# Comparing nanobody variants against a bacterial deaminase

The starting design was a 120-residue nanobody (VHH), modelled against a helix and a neighboring strand of 2-iminobutanoate/2-iminopropanoate deaminase from Pseudomonadota. Every structure and binding outcome described here was computed rather than measured.

Target sequence: MTTPHLSPSLRADNLVFTSGQLAFDETGVINGDIGEQTRVVIARLQQVLRPHGLDLQDIVKTTVFITNSDDFLAFNEAYAQAFGAHKPTRSTVIAGLAATNALVEIEAIAQVRI

Starting nanobody: EVQLVESGGGLVQPGGSLTLSCAASGSPISIYIMAWYRQAPGKKRELVAGISKRDRTKYMDSVKGRFTISRDNAKNSVYLQMNSLRAEDTAVYYCAAILLATDGDEYTYWGQGTLVTVSS

The predicted pose of the binder on its target:
Amino acid sequence: MTTPHLSPSLRADNLVFTSGQLAFDETGVINGDIGEQTRVVIARLQQVLRPHGLDLQDIVKTTVFITNSDDFLAFNEAYAQAFGAHKPTRSTVIAGLAATNALVEIEAIAQVRI
Amino acid sequence: EVQLVESGGGLVQPGGSLTLSCAASGSPISIYIMAWYRQAPGKKRELVAGISKRDRTKYMDSVKGRFTISRDNAKNSVYLQMNSLRAEDTAVYYCAAILLATDGDEYTYWGQGTLVTVSS
């Protein structure tokens, strides 16, 4: 068994960069509609930021990949619910994703508190 | 850049119907995700209905079965048919056009809104 050649997150100066997060469950499978996957992805962003002492409010940029523009409105509703009043800068791009069943992938840049 | 003008709002009794129209100019609506949002006094703006570039529709739960969104690309217009109206549907209704650019930029264009009042 090989691990992927990536870090889930890395700190550079006062910024933390995350790898793209996908909606893998605990068994390594991606399931669910775009809303369910978005919620899992954002929860995983939260998890990879936690070792740096950071949370969603510290994210300053998200880059979002969705596989189908028909999913944008449902994606956006779930994303807005998870971020609440905090509105990172954001790019949303339509792209194919490497993982089976993946509908959404999100990577983030967060700012370290000082 | 697209400009959007809503019309069709007004006063209607509970159980009544209205059709909202959104006329677009400056850009063809075929390149946008089109949506209707509403905002009641003291509440946040909320998605009511949306229609994708490929005519896939989405509705908020409270309006499913009562409201229908449609688009007519030839007339460059979007419509919201509202049936079985309730007092809770009272709000300013906004048309929105959402462009997801190929470089990742997102643009949302808003109309000025049209007031719907459901009252006896």

Numbering runs sequentially along each chain and follows no antibody scheme. On the target helix, Phe72 met the binder's Ile33 from CDR1 and Ile98 and Leu100 from CDR3, with Ile33 also touching target Leu73. In CDR2, Ser52 hydrogen-bonded to target Asp70, Arg56 rested against that same aspartate, and Lys58 lay across target Leu73 and Ala74. Framework Leu47 reached target Glu77.

Along the strand, the binder's Gly104 made a backbone-to-backbone hydrogen bond with target Thr92. Binder Glu106 formed a salt bridge with target Arg90 and hydrogen-bonded to both the side chain and backbone of Thr92.

## 1. Gly104Arg

As a variant of the starting design, Gly104Arg in CDR3 was predicted to be about as effective a binder. Arginine only grazed target Thr92 and Val93, and the hydrogen bonds from binder positions 104 and 106 to the Thr92 backbone disappeared. Meanwhile, binder Ile33 reached target Ser69, and binder Leu100 reached target Val93 and Ile94, which may have offset the loss. The substitution was not kept.

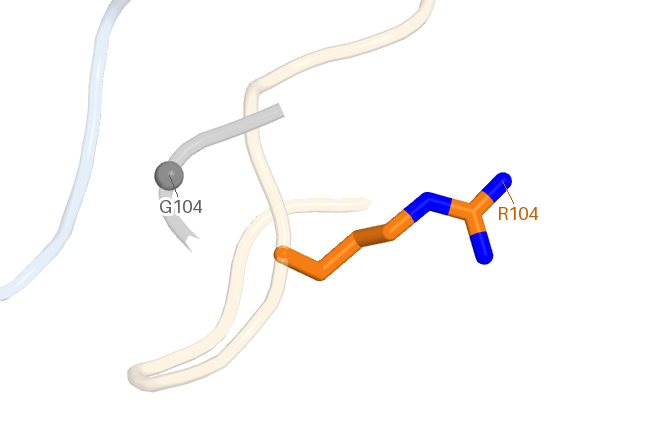
Gly104Arg with the old binder laid onto the new pose, old side chain gray and new orange; target residues, blue in close-ups, are too distant to be drawn here. These views use one predicted model apiece and draw its polar contacts as dashes; the description keeps to bonds found in a majority of the models.

## 2. Leu100Thr

This candidate modelled Leu100Thr in CDR3, which appeared to impair binding severely. Leucine had rested against target Phe72, but the threonine variant could not be placed reliably on the target. A shorter, more polar side chain was probably a poor partner for the aromatic ring, and leucine stayed.

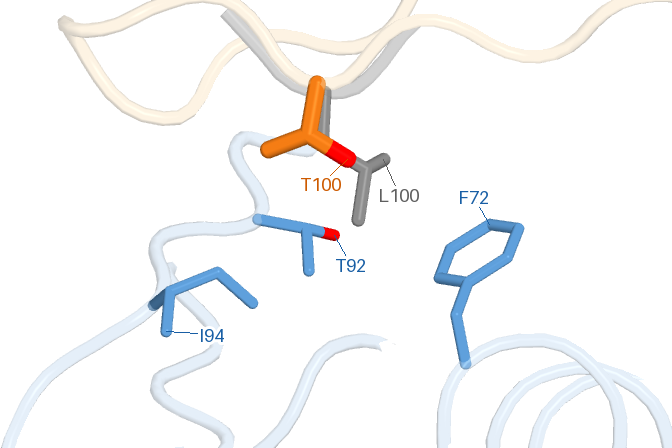
Leu100Thr laid onto the earlier design's pose, with target Phe72, Thr92 and Ile94.

## 3. Lys53Leu

The sequence containing Lys53Leu in CDR2 was predicted to bind far more loosely and was dropped. Lysine had only brushed target Ser69, yet with leucine no dependable binding arrangement emerged. So faint an original contact did not explain so large a loss.

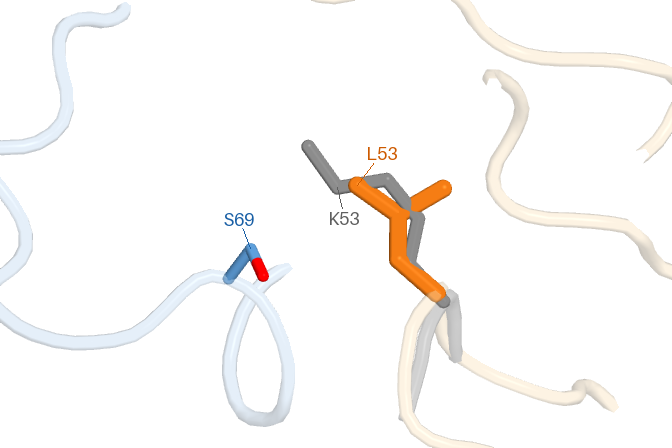
Lys53Leu beside target Ser69.

## 4. Lys58Tyr

With Lys58Tyr in CDR2, the binder was predicted to outperform the starting design. Lysine had touched target Leu73 and Ala74, whereas tyrosine lay against Ala74 and Glu77. Elsewhere, binder Arg56 gained a salt bridge to target Asp71, and binder Glu106 gained contact with target Phe72 while losing its bond to the Thr92 backbone.

The broad, rigid ring may have covered the helix better than a flexible lysine, although the accompanying shifts could also have contributed. This became the best design so far.

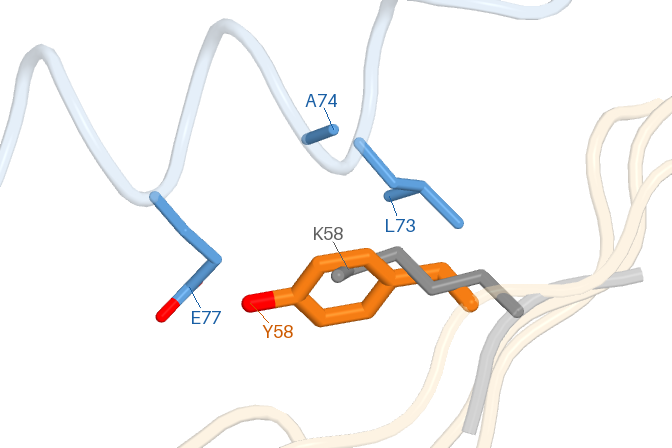
Lys58Tyr with target Leu73, Ala74 and Glu77.

## 5. Leu100Met

As a variant of the best design so far, Leu100Met in CDR3 was a weaker predicted binder. Methionine kept leucine's contact with target Phe72 and added Thr92 and Ile94, while a salt bridge between binder Arg56 and target Asp70 was lost. That loss, or the cost of ordering a more flexible side chain, may have outweighed the extra reach. Leucine was retained.

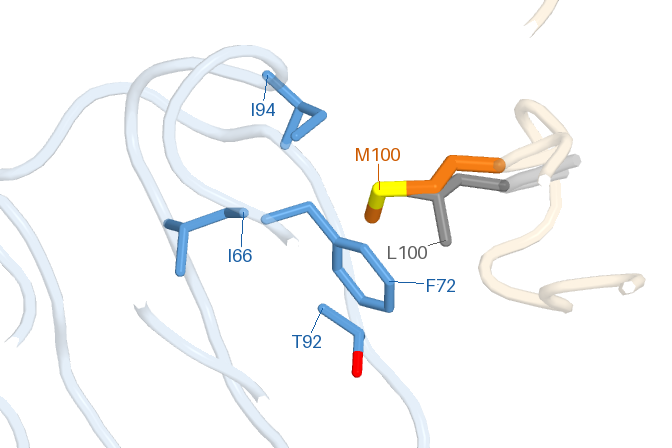
Leu100Met with target Ile66, Phe72, Thr92 and Ile94.

## 6. Glu106Leu

Modelling Glu106Leu in CDR3 suggested greatly impaired binding. Glutamate had paired with target Arg90, hydrogen-bonded to Thr92 and leaned on both Thr92 and Phe72. Leucine's side chain could supply neither polar interaction, which likely explained why the variant had no trustworthy placement. It was set aside.

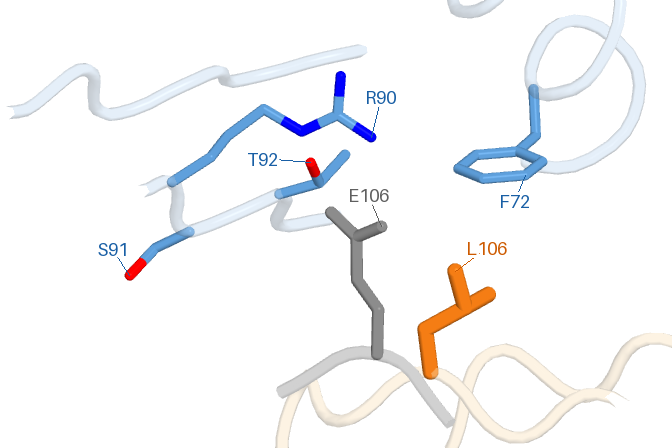
Glu106Leu with target Phe72, Arg90, Ser91 and Thr92.

## 7. Asp105Ser

The sequence containing Asp105Ser in CDR3 was computed to bind more tightly. Neither residue touched the target consistently, so direct contacts did not account for the gain. Removing a negative charge from an acidic stretch of the loop might have helped it adopt its bound shape. Ser105 joined Tyr58 in the best design so far.

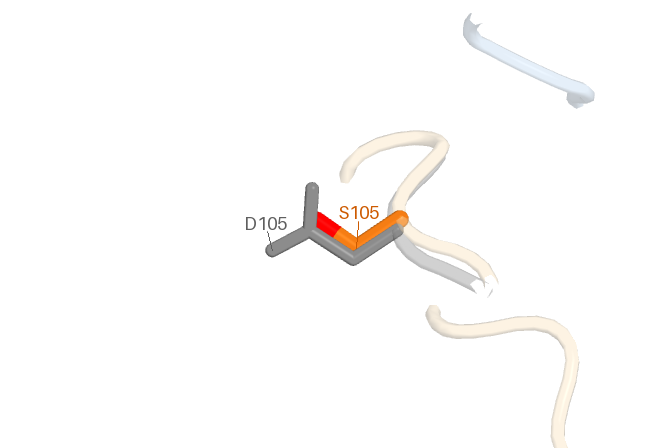
Asp105Ser, with no target residue near enough to be drawn.

## 8. Glu106Asp

With Glu106Asp in CDR3, the binder was expected to underperform the best design so far. Aspartate preserved the salt bridge to target Arg90 and the contact with Phe72, but no longer touched or hydrogen-bonded to Thr92. Binder Leu47 also lost contact with target Glu77. Charge alone seemed insufficient, with glutamate's extra methylene probably letting it reach Arg90 and Thr92 together. Glutamate stayed.

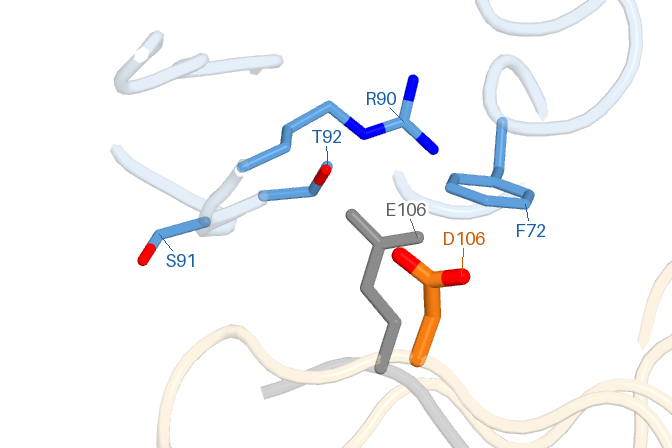
Glu106Asp with target Phe72, Arg90, Ser91 and Thr92.

## 9. Leu100Ile

Leu100Ile in CDR3 gave a weaker predicted binder and was not kept. Both isomers touched target Phe72, so the contacts did not distinguish them. Taken with threonine and methionine, the result suggested that this position needed leucine's particular shape as well as its hydrophobicity. Isoleucine branches closer to the backbone and may have fitted less comfortably.

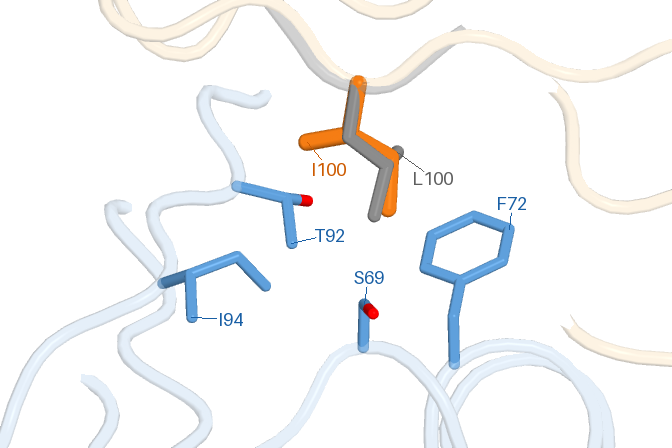
Leu100Ile with target Ser69, Phe72, Thr92 and Ile94.

## 10. Arg56Lys

This candidate modelled Arg56Lys in CDR2, which appeared to leave binding essentially unaffected. Like arginine, lysine lay against target Asp70 and formed a salt bridge with Asp71. Either long, positive side chain evidently suited this acidic patch. With no predicted advantage to switching, arginine remained.

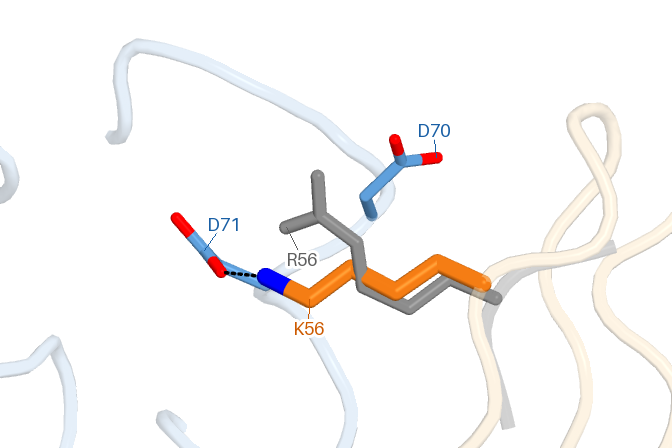
Arg56Lys beside target Asp70 and Asp71.

## 11. Arg54Ser

The sequence containing Arg54Ser in CDR2 was predicted to bind about as tightly as before. Arginine had hydrogen-bonded to target Asn68 and formed a salt bridge with Asp70, while serine simply hydrogen-bonded to Asp70. A small, neutral donor therefore seemed adequate here. The best design so far kept its arginine.

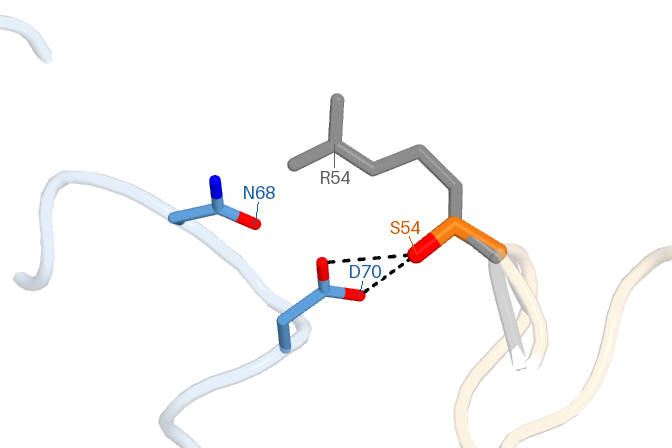
Arg54Ser beside target Asn68 and Asp70.

## 12. Ile98Val

With Ile98Val in CDR3, predicted binding fell far below that of the best design so far. Valine still touched target Phe72, as isoleucine had, so no lost partner explained the drop. Removing a single carbon may have loosened the fit around the ring. Isoleucine was retained.

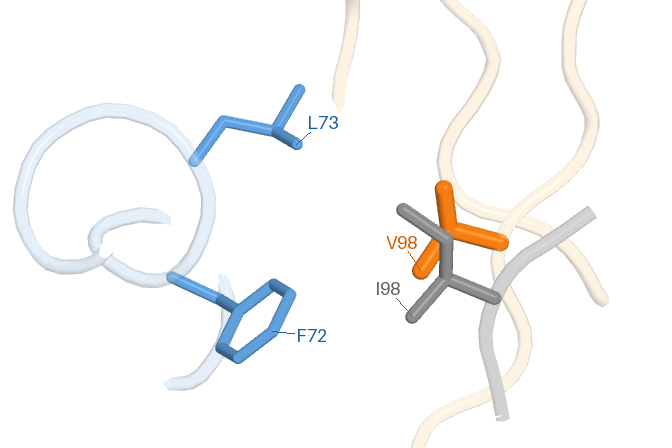
Ile98Val with target Phe72 and Leu73.

## 13. Arg56Asn

The Arg56Asn variant in CDR2 was computed to be a weaker binder and was discarded. Asparagine stayed against target Asp70 but lacked the salt bridge to Asp71. Since lysine had been tolerated, positive charge with sufficient reach was probably what mattered.

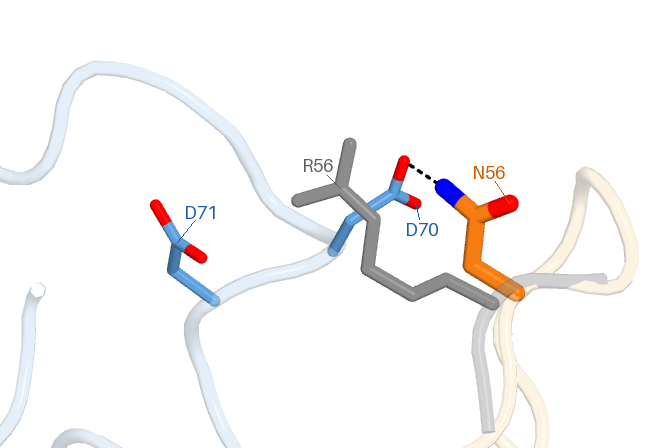
Arg56Asn beside target Asp70 and Asp71.

## 14. Ala35Tyr

Modelling Ala35Tyr in CDR1 pointed to sharply impaired binding. Alanine had made only glancing contact with target Leu73, and the tyrosine variant's position on the target was uncertain. There may have been too little room for a ring, either against the target helix or among the binder's own side chains. Alanine stayed.

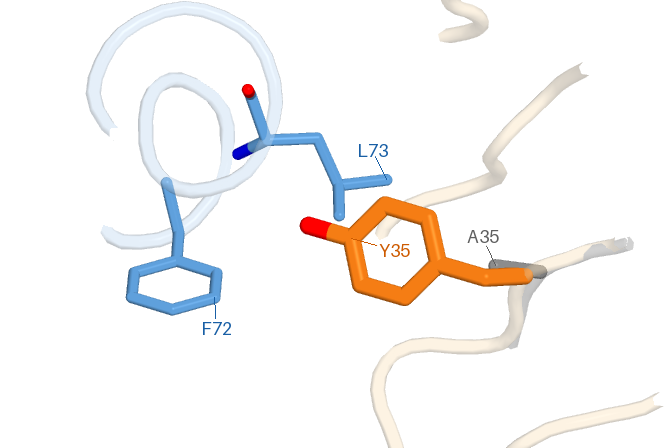
Ala35Tyr laid onto the earlier design's pose, with target Phe72 and Leu73.

## 15. Gly104Arg

The sequence containing Gly104Arg in CDR3, now alongside Tyr58 and Ser105, was predicted to bind far more loosely. Arginine rested on target Val93, and glycine's backbone hydrogen bond to Thr92 was gone.

The same substitution had been roughly neutral in the starting design, where new contacts appeared elsewhere. None appeared this time, suggesting that the cost of replacing glycine depended on whether the rest of the binder could compensate. Glycine was kept.

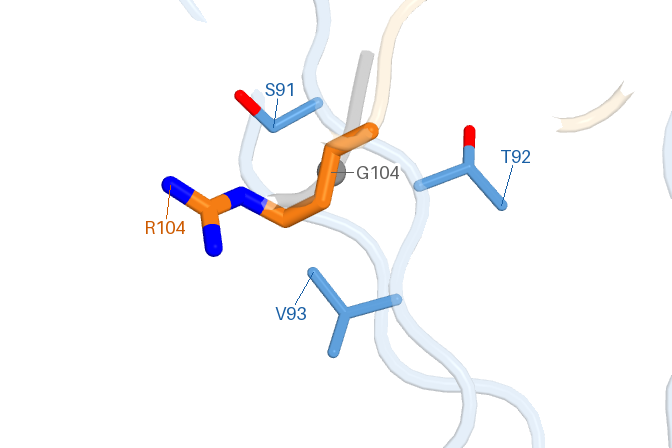
Gly104Arg with target Ser91, Thr92 and Val93.

## 16. Arg54Leu

With Arg54Leu in CDR2, the binder was predicted to underperform the best design so far by a wide margin. No reliable complex emerged, and leucine's side chain could not reproduce arginine's bonds to target Asn68 and Asp70. Given that serine had been tolerated, the likely problem was putting a nonpolar group where the aspartate favored a hydrogen-bond donor. The substitution was dropped.

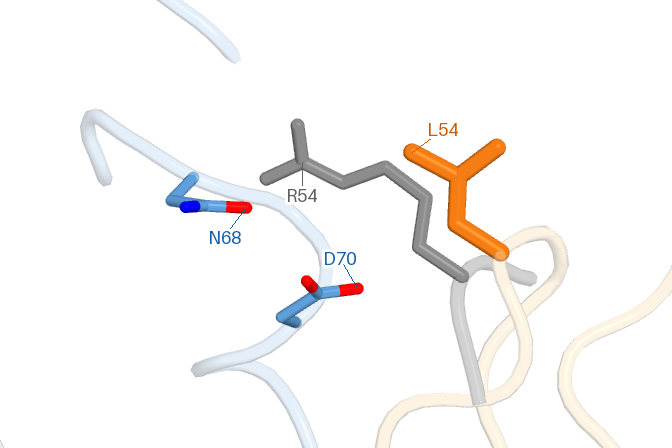
Arg54Leu beside target Asn68 and Asp70.

## 17. Ser52Leu

Ser52Leu in CDR2 produced a much weaker predicted binder. Leucine still touched target Asp70 and also reached Leu73, but serine's hydrogen bond to Asp70 was lost. Covering a carboxylate without giving it a polar partner probably cost more than the added hydrophobic contact returned. Serine remained.

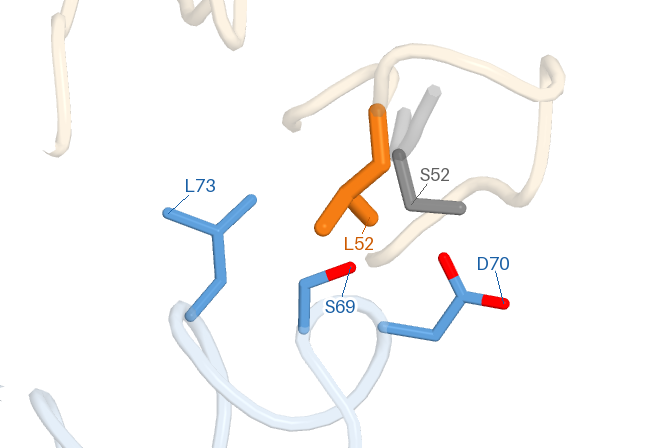
Ser52Leu with target Ser69, Asp70 and Leu73.

## 18. Thr108Trp

This candidate modelled Thr108Trp in CDR3, which appeared to enhance binding. Threonine had made no lasting contact, whereas tryptophan reached target Phe72. The large indole plausibly extended the hydrophobic enclosure around that ring. Although binder Arg56 lost its salt bridge to target Asp71, the substitution was carried forward.

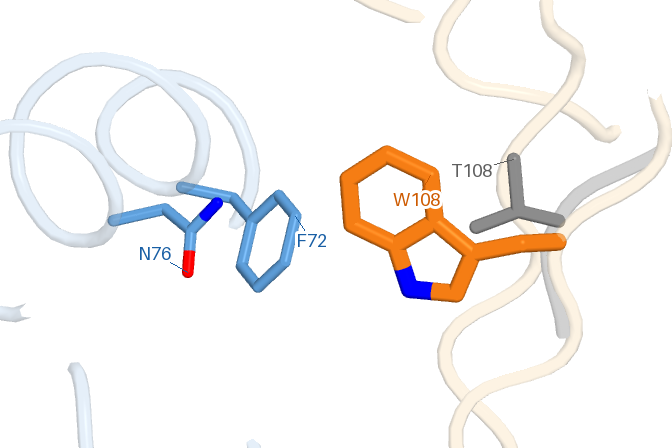
Thr108Trp with target Phe72 and Asn76.

## The best design and what this target wants

The best design overall combined Lys58Tyr, Asp105Ser and Thr108Trp. It was predicted to bind far better than the start, and its interface was modelled with confidence.

Final nanobody: EVQLVESGGGLVQPGGSLTLSCAASGSPISIYIMAWYRQAPGKKRELVAGISKRDRTYYMDSVKGRFTISRDNAKNSVYLQMNSLRAEDTAVYYCAAILLATDGSEYWYWGQGTLVTVSS

In this complex, binder Arg54 and Arg56 both formed salt bridges with target Asp70. Binder Tyr58 lay over target Leu73 and Ala74, while framework Leu47 and Met60 met target Glu77.

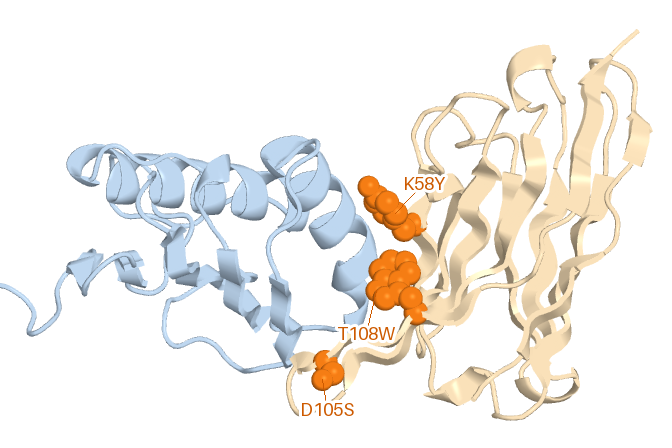
The whole final complex, with the target pale blue, the binder pale orange and the side chains that differ from the start as orange spheres.

The predictions favored a closely fitted hydrophobic cluster around target Phe72, built from binder Ile33, Ile98, Leu100 and Trp108, with Tyr58 farther along the helix. Around target Asp70, they favored polar partners on the binder: serine at 52, a hydrogen-bond donor such as arginine or serine at 54, and a long, positive side chain at 56. At the strand, they preferred binder Glu106 spanning target Arg90 and Thr92, glycine at 104 for the backbone bond, and serine over aspartate at 105.

The same predictions argued against leucine at the binder's polar positions 52, 53, 54 and 106, a bulky ring at 35, and arginine at 104 in the improved background. They also warned against treating conservative substitutions as safe, since Ile98Val, Leu100Ile and Glu106Asp all preserved the side chain's chemical character and still weakened predicted binding.